The target is bis(5'-nucleosyl)-tetraphosphatase [asymmetrical], an enzyme that cleaves dinucleoside tetraphosphates. The site poses a mixed chemical problem. Target Y75 and I77 offer greasy surface, but target R32, K38, K76, R79 and R81 surround them with positive charge, and target E6 adds one negative charge. Nearby loops present target L30, N31, H121 and Y122. A binder has to cover the greasy patches while giving the charges and exposed backbone suitable partners.

Every structure and every outcome described here is computed, not measured in a laboratory.

Target sequence: MKTVHEYSAGSIIYRINKNEIEFLLVQSMLNRTWGFPKGHLEAGENNVQAAKREVYEEVGLRPNYDFNFKESLTYKITRDRLKTVTLFLSEFIPTQKIKLQKSEIGASKWVNLEEASKCLHYEELNEAQDYIKNEISR

The starting binder is a 65-residue minibinder with three helices. Helix 1 runs along target K76 to R79. Helix 2 crosses the strands and reaches target N31, and helix 3 lies near target R32 and T33.

Starting binder: MREYEILSGAEPERKEELYEVLRDSAKQGLSVGLLADIVQEFIKPEDYKKYADEFKELAEEILAE

The two are predicted to dock like this:
Amino acid sequence: MKTVHEYSAGSIIYRINKNEIEFLLVQSMLNRTWGFPKGHLEAGENNVQAAKREVYEEVGLRPNYDFNFKESLTYKITRDRLKTVTLFLSEFIPTQKIKLQKSEIGASKWVNLEEASKCLHYEELNEAQDYIKNEISR
Amino acid sequence: MREYEILSGAEPERKEELYEVLRDSAKQGLSVGLLADIVQEFIKPEDYKKYADEFKELAEEILAE
């Protein structure tokens, strides 16, 4: 029995709006859930290359990445298939415009931590928030 | 547990595998979006639009267990 291992990469994208940290969420066109822009690695890519490509493809952005922060999660998608998703952190650049890839992304929105937790049913975004706060205070 | 149209034609063993994987992933802490992505992998692409609401609904039900 051979295990197939798939990899996806993307980014948590944030901005500081009136002294509040906000995160960019995207809604999957296909399954209507909210999440972060991400996608499969292509042949020959590392996680950094894939994250930058997928963010640009899905939301049209080239934000400022901070590669000192990343989160990875490995889980089964079937009994015989594993997937690892790696998310980096990046800051939105206000002069850029969001351009959604309509085949994959149905909507986007900026939300604070509390709103993100409700949309995602996910609390590990606290680590990104804490990291960003520490970076701001330096 | 609600019966979902996305699973109506699936073999019992395939359905059992899906729920096993979803429950294990929920215990591991996957978000609703990642759980819905797992359900989407189970379904043929030509059926996605027909069942678009059920991916999220199933993922949310698993998380509520």
């Amino acid at each position: 029995m051979k295990t197939v291992h798939e990899y996806s990469a993307g980014s948590i994208i944030y901005r500081i709006n009136k002294n509040e940290i906000e995160f960019l969420l995207v809604q999957s066109m296909l399954n209507r859930t909210w999440g972060f822009p991400k996608g499969h690695l292509e042949a020959g890519e590392n996680n950094v290359q894939a994250a930058k490509r997928e963010v640009y493809e899905e939301v049209g952005l080239r934000p400022n990445y901070d590669f000192n922060f990343k989160e990875s999660l490995t889980y089964k998608i079937t009994r015989d298939r594993l997937k690892t998703v790696t998310l980096f952190l990046s800051e939105f650049i206000p002069t850029q415009k969001i351009k959604l890839q309509k085949s994959e992304i149905g909507a986007s929105k900026w939300v604070n931590l509390e709103e993100a937790s409700k949309c995602l049913h996910y609390e590990e975004l606290n680590e990104a928030q804490d990291y960003i706060k520490n970076e701001i205070s330096r | 547990m609600r019966e979902y149209e996305i699973l109506s034609g699936a073999e019992p063993e395939r359905k059992e595998e899906l729920y096993e994987v979803l429950r294990d992933s929920a215990k591991q802490g996957l978000s609703v979006g990642l759980l819905a992505d797992i359900v989407q992998e189970f379904i043929k692409p030509e059926d996605y639009k027909k069942y678009a609401d059920e991916f999220k609904e199933l993922a949310e039900e698993i998380l509520a267990e």

V21I/D24E/Q40M

The first mutant combines V21I and D24E on helix 1 with Q40M on helix 2. It ranks better than the starting binder and becomes the current lead. I21 still packs against target K76 and T78. D24 has no lasting target contact, whereas E24 forms a salt bridge with target K76. Q40 packs on target L30 and hydrogen-bonds to target N31; M40 packs on both. A likely reason is that glutamate's longer side chain brings negative charge within reach of K76, but the three substitutions are not separated, so none earns the credit alone.

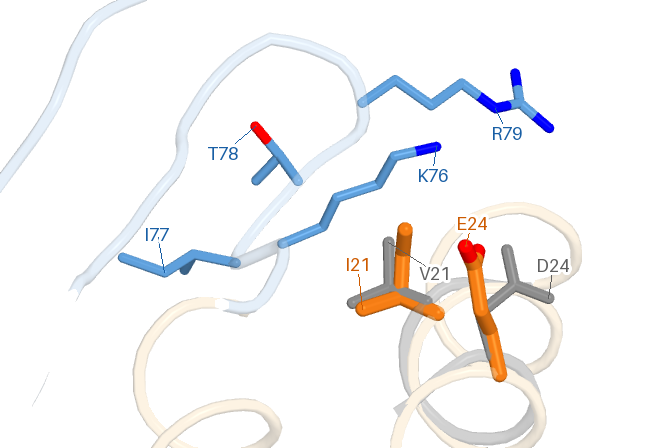
V21I and D24E near target K76, I77, T78 and R79, with old side chains in gray, new ones in orange and target residues in blue. Only one of the repeated predictions is pictured each time, with dashes for its possible hydrogen bonds; some don't hold up in repeat predictions, and the text doesn't count them.

F55K

This mutant changes one helix 3 residue, F55K. The substitution is predicted to strengthen binding, and it is carried forward in the new current lead. F55 packs on target N31. K55 keeps that contact and adds a side-chain hydrogen bond to the backbone of target L30. Lysine probably suits this polar spot better because it can hydrogen-bond where phenylalanine's ring cannot.

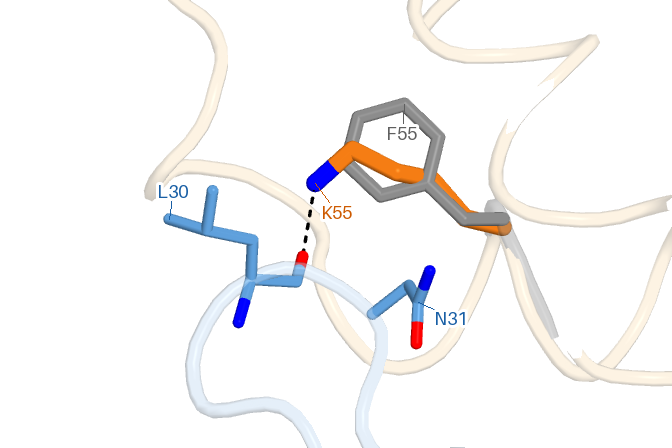
F55K beside target L30 and N31.

K49M

The loop substitution K49M is predicted to be harmless: the mutant ranks level with the current lead, which stays in place. K49 hardly meets target L30, while M49 packs on target M29 and L30, and the binder's Y48 also reaches L30. The extra greasy contact perhaps adds little at the edge of the interface.

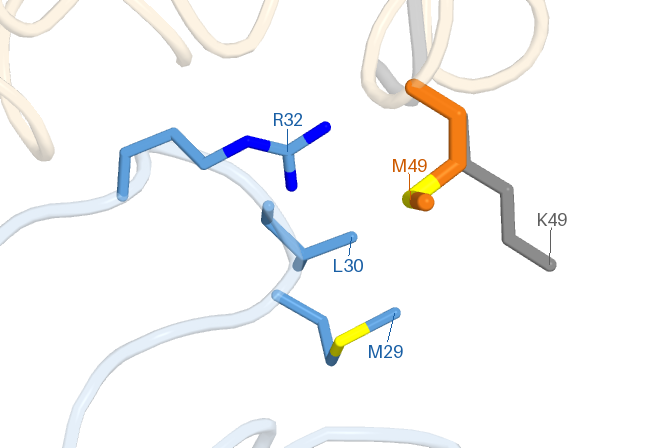
K49M near target M29, L30 and R32.

A10L/V32I/K49M

Here K49M returns alongside A10L, in a loop, and V32I, on helix 2. The trio makes no real difference to the predicted ranking, so the current lead is kept. Neither A10 nor L10 holds a steady target contact. I32 retains V32's packing on target L120 and H121 and its backbone hydrogen bond with L120, and adds packing on target T33. M49 again packs on target M29 and L30. Valine and isoleucine are similar enough in greasiness and shape that the small change at 32 is plausibly tolerated.

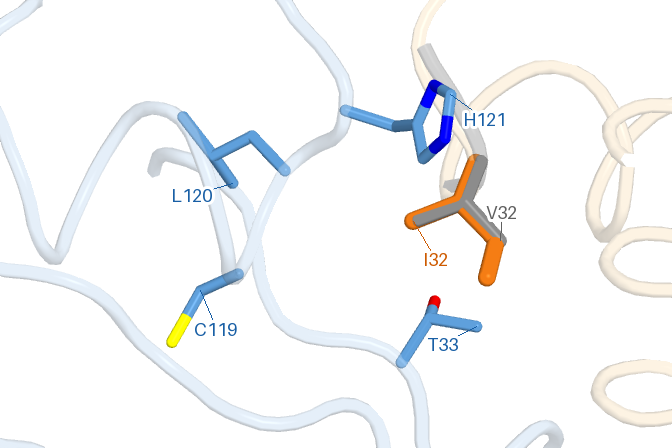
V32I near target T33, C119, L120 and H121.

G33P

At the start of helix 2, G33P puts proline next to V32. It ranks worse, and the current lead remains unchanged. G33 only grazes target N31 and T33, whereas P33 packs on target L120. Yet the neighboring V32 loses its backbone hydrogen bond with that same L120. Proline's rigid ring probably disturbs the local backbone, costing more than the new packing returns.

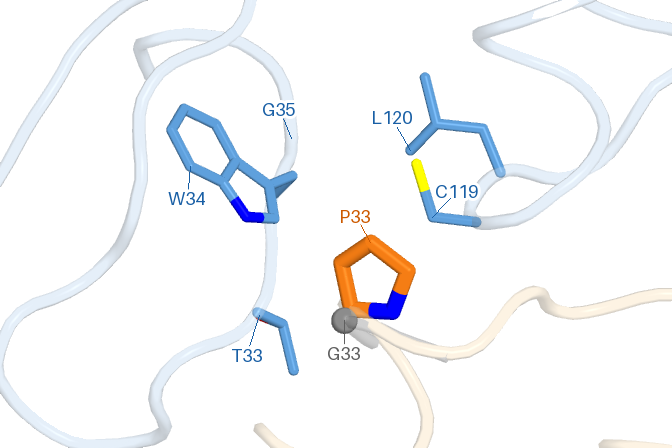
G33P near target T33, W34, G35, C119 and L120.

I21K/E24R/F42M

This mutant places I21K and E24R on helix 1 and F42M on helix 2. Together they are predicted to be very harmful, and the current lead stands. In that lead, I21 packs along target K76, I77, T78 and R79, E24 pairs with K76, and F42 packs on T78. The model finds no dependable placement for the mutant, so its new contacts cannot be read. One likely problem is charge: K21 and R24 bring positive groups to a stretch that already holds K76 and R79. The share due to each substitution is unknown.

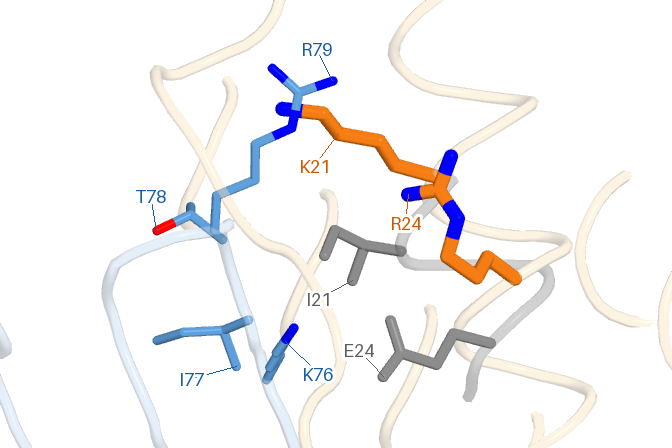
I21K and E24R, laid onto the earlier design's pose, near target K76, I77, T78 and R79.

S31V

S31V alters the loop just before helix 2. The mutant ranks far worse, and the current lead is retained. Both S31 and V31 pack on target Y122, so that contact doesn't explain the drop, although the binder as a whole settles in a different pose. The loss of serine's polar hydroxyl may matter, but no hydrogen bond from it to the target is seen.

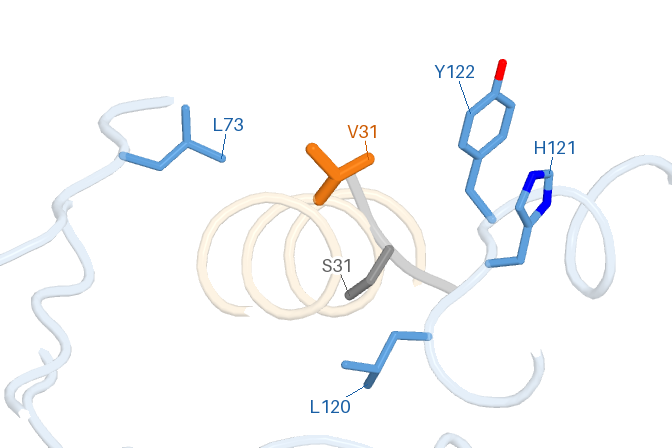
S31V near target L73, L120, H121 and Y122.

I6A

I6A trims a greasy side chain in the binder's first loop. Ranking is essentially unchanged, and the current lead keeps its place. Neither I6 nor A6 has a steady target contact, which fits the neutral result. Elsewhere, the binder's E13 gains a salt bridge with target R79 and Y48 packs on target L30, with no clear predicted benefit.

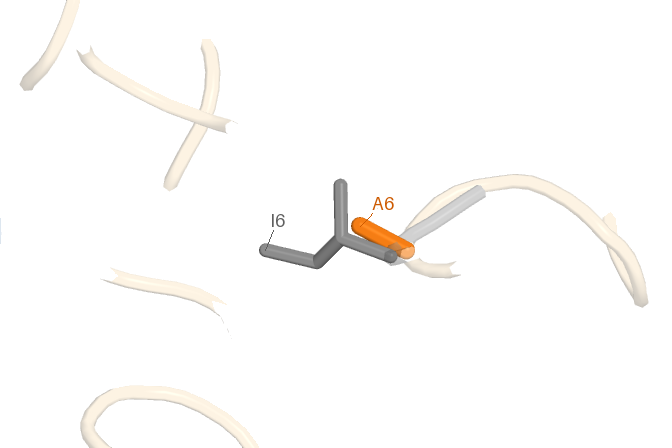
I6A, with no target residue close enough to be drawn.

F42N

On helix 2, F42N swaps an aromatic side chain for a small polar one. It is predicted to be harmless, neither displacing nor improving on the current lead. F42 packs on target T78; N42 instead hydrogen-bonds to the backbone of target I77. Around it, the salt bridge to target R79 passes from E20 to E17, E41 gains a backbone hydrogen bond to target R81, and I38 loses its packing on I77. Polar gains probably offset the lost packing.

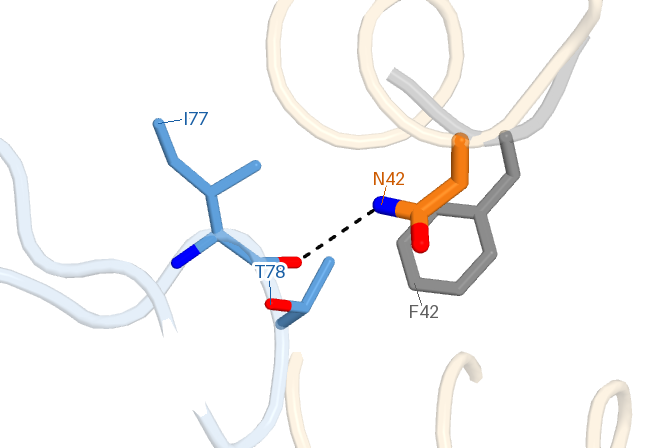
F42N near target I77 and T78.

D37Q/E41Q/F42W

Three helix 2 substitutions come together: D37Q, E41Q and F42W. The mutant ranks far worse, so nothing is carried forward. In the current lead, D37 hydrogen-bonds to target N31 and forms a salt bridge with target K38, while E41 pairs with target R81 and packs on target I77. No reliable pose emerges for the mutant. Glutamine is neutral, so both salt bridges would be lost, a plausible cause, though the effects are not separated.

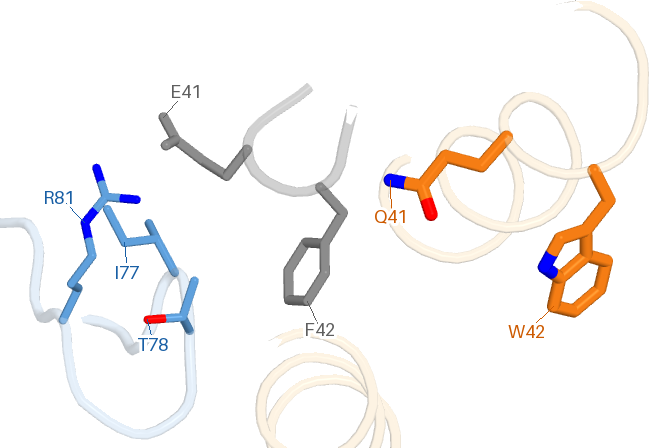
F42W and E41Q, laid onto the earlier design's pose, near target I77, T78 and R81.

E20H/S31N/A36F

This mutant joins E20H on helix 1, S31N in the loop and A36F on helix 2. It is predicted to weaken binding severely, leaving the current lead untouched. Before the change, E20 forms a salt bridge with target R79, S31 packs on target Y122 and A36 packs on target N31. Afterwards the modelled placement is too uncertain to interpret. Phenylalanine may simply be too bulky where alanine sits close to N31, but any of the three could contribute.

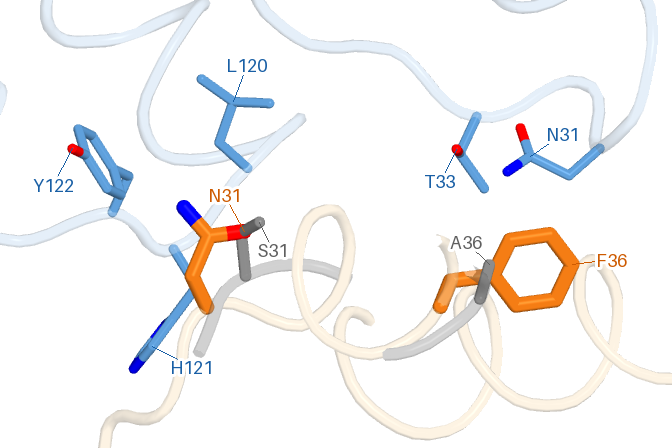
S31N and A36F near target N31, T33, L120, H121 and Y122.

E17Q/L34Q/E41D

E17Q on helix 1 joins L34Q and E41D on helix 2. The combination ranks far worse, and the current lead holds. E17 packs on target R79 and hydrogen-bonds to its backbone, but Q17 makes only slight contact. L34 packs on target Y75, a contact that Q34 largely gives up. D41 keeps E41's salt bridge with target R81 and its packing on target I77. Also lost are E24's salt bridge with target K76 and F42's packing on target T78. Polar glutamine is probably a poor replacement for leucine against an aromatic ring, though the blame cannot be assigned to one substitution.

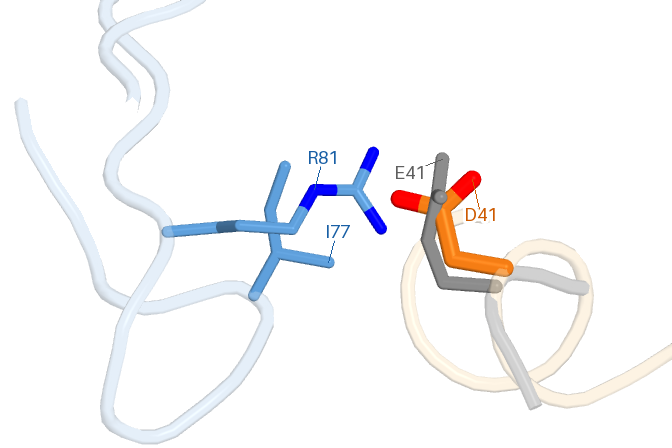
E41D near target I77 and R81.

E20K/L34R/E41F

This set contains E20K on helix 1 and L34R and E41F on helix 2. It is predicted to be strongly harmful, and the current lead is unchanged. E20 and E41 form salt bridges with target R79 and R81, and L34 packs on target Y75. The mutant has no trustworthy pose to compare. Reversing the charge at 20 and removing it at 41 would leave both arginines without these partners, a likely but unseparated cause.

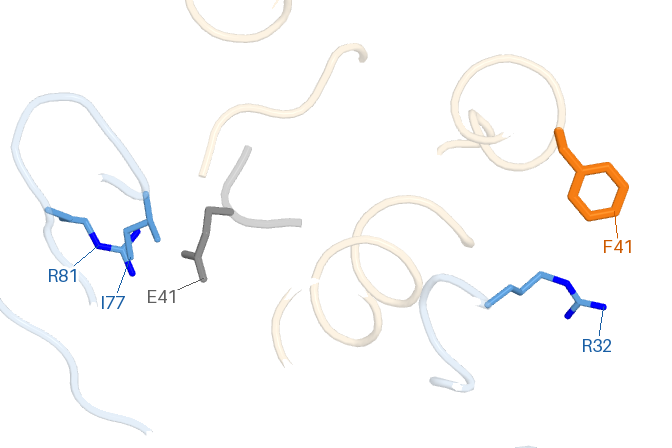
E41F, laid onto the earlier design's pose, near target R32, I77 and R81.

S31A

S31A changes the loop serine by little more than its hydroxyl. Even so, the mutant ranks far worse and the current lead stays. S31 packs on target Y122, while the placement of A31 is unresolved. As with S31V, a lost hydroxyl is the common feature, perhaps important to the loop itself, but the target contacts do not show why.

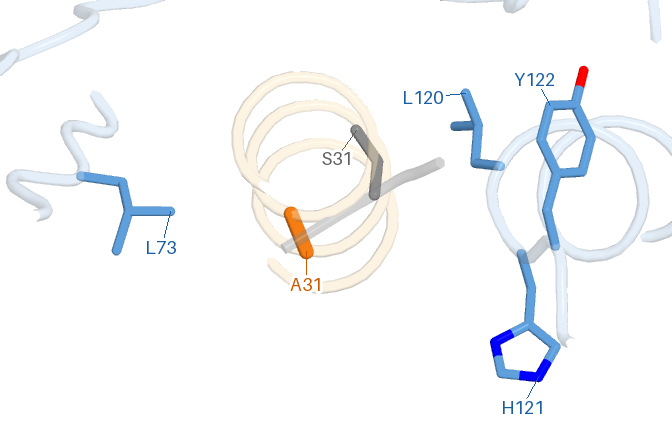
S31A near target L73, L120, H121 and Y122.

E17K/I21N/S31V

Helix 1 receives E17K and I21N, and S31V returns in the loop. The result is predicted to be much weaker binding, so the current lead is kept. E17 and I21 both contact target R79, and I21 also covers target K76, I77 and T78; the mutant yields no clear pose. S31V is already very harmful by itself and could account for the fall. K17 would also place positive charge near R79, but its separate effect is unknown.

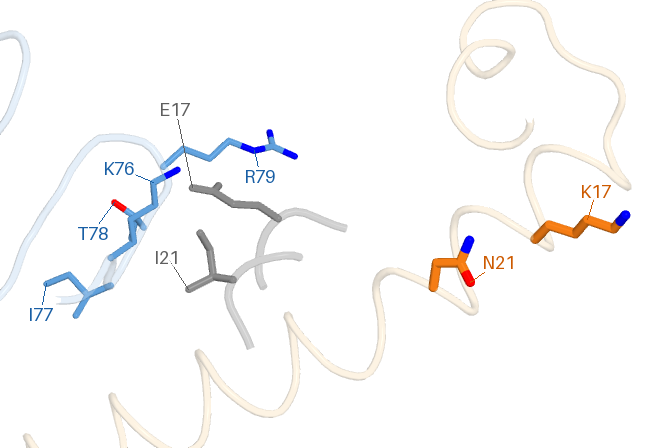
I21N and E17K, laid onto the earlier design's pose, near target K76, I77, T78 and R79.

F42W

F42W appears alone on helix 2. It ranks about level with the current lead, which is not replaced. W42 keeps F42's packing on target T78 and adds a side-chain hydrogen bond to the backbone of target I77, while I38 loses its packing on I77. Gain and loss may roughly cancel. This makes D37Q and E41Q, rather than F42W, the likelier sources of harm in their shared mutant.

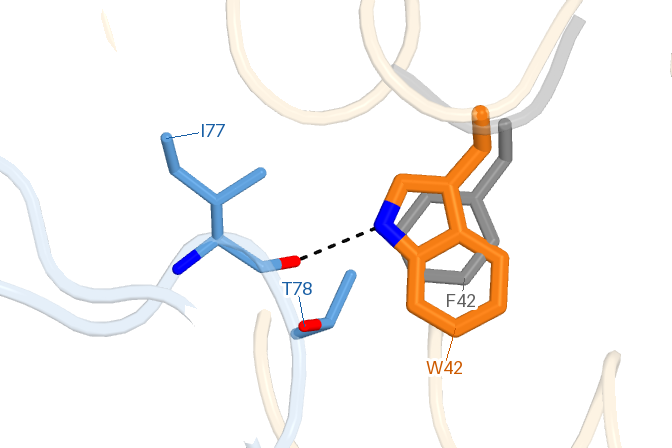
F42W near target I77 and T78.

A36I/E41H/L63M

A36I and E41H on helix 2 combine with L63M on helix 3. The mutant ranks far worse, and the current lead is unchanged. A36 packs on target N31, E41 pairs with target R81, and L63 packs on target H121, but the mutant's own contacts remain unresolved. Losing glutamate's negative charge beside R81 is a plausible contributor; the three effects cannot be told apart.

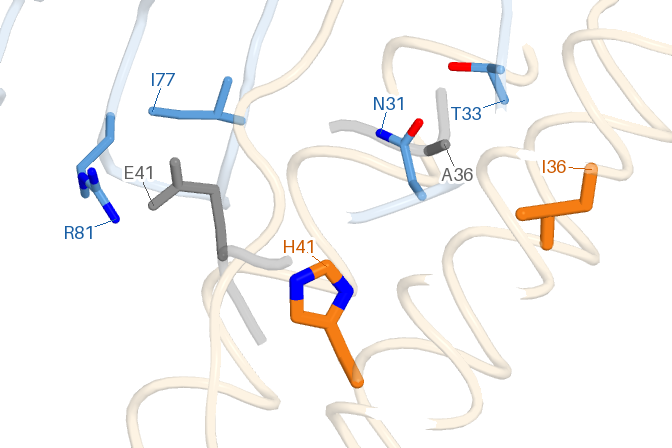
E41H and A36I, laid onto the earlier design's pose, near target N31, T33, I77 and R81.

What this target wants from a binder

The overall best is the starting binder with V21I/D24E/Q40M/F55K, predicted to rank far better than the start.

Best binder: MREYEILSGAEPERKEELYEILRESAKQGLSVGLLADIVMEFIKPEDYKKYADEKKELAEEILAE

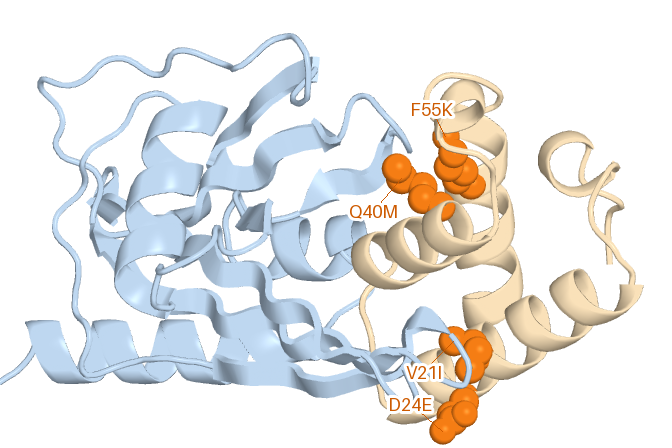
The whole final complex, with the target in pale blue, the binder in pale orange and the side chains that differ from the start as orange spheres.

The predictions favor acidic side chains facing the target's positive charges: E20 toward R79, E24 toward K76, D37 toward K38, E41 toward R81 and D53 toward R32. Mutants that remove or reverse charge at 20, 24, 37 or 41 all fall far behind, though always in combinations; D53 is never varied. E41D keeps its contacts, so its own effect remains open.

Greasy side chains suit I21 along the strand and L34 against Y75, with polar or charged replacements appearing only in failing combinations. V32 tolerates isoleucine. K55 has the clearest individual support, pairing a flexible, polar side chain with the backbone of L30.

Serine at 31 is the firmest requirement: alanine and valine are each very harmful alone, for reasons the contacts leave unclear. Proline at 33 is best avoided, and bulk at A36 is suspect. Positions 6, 42 and 49 are more forgiving, so changes there are predicted to gain little.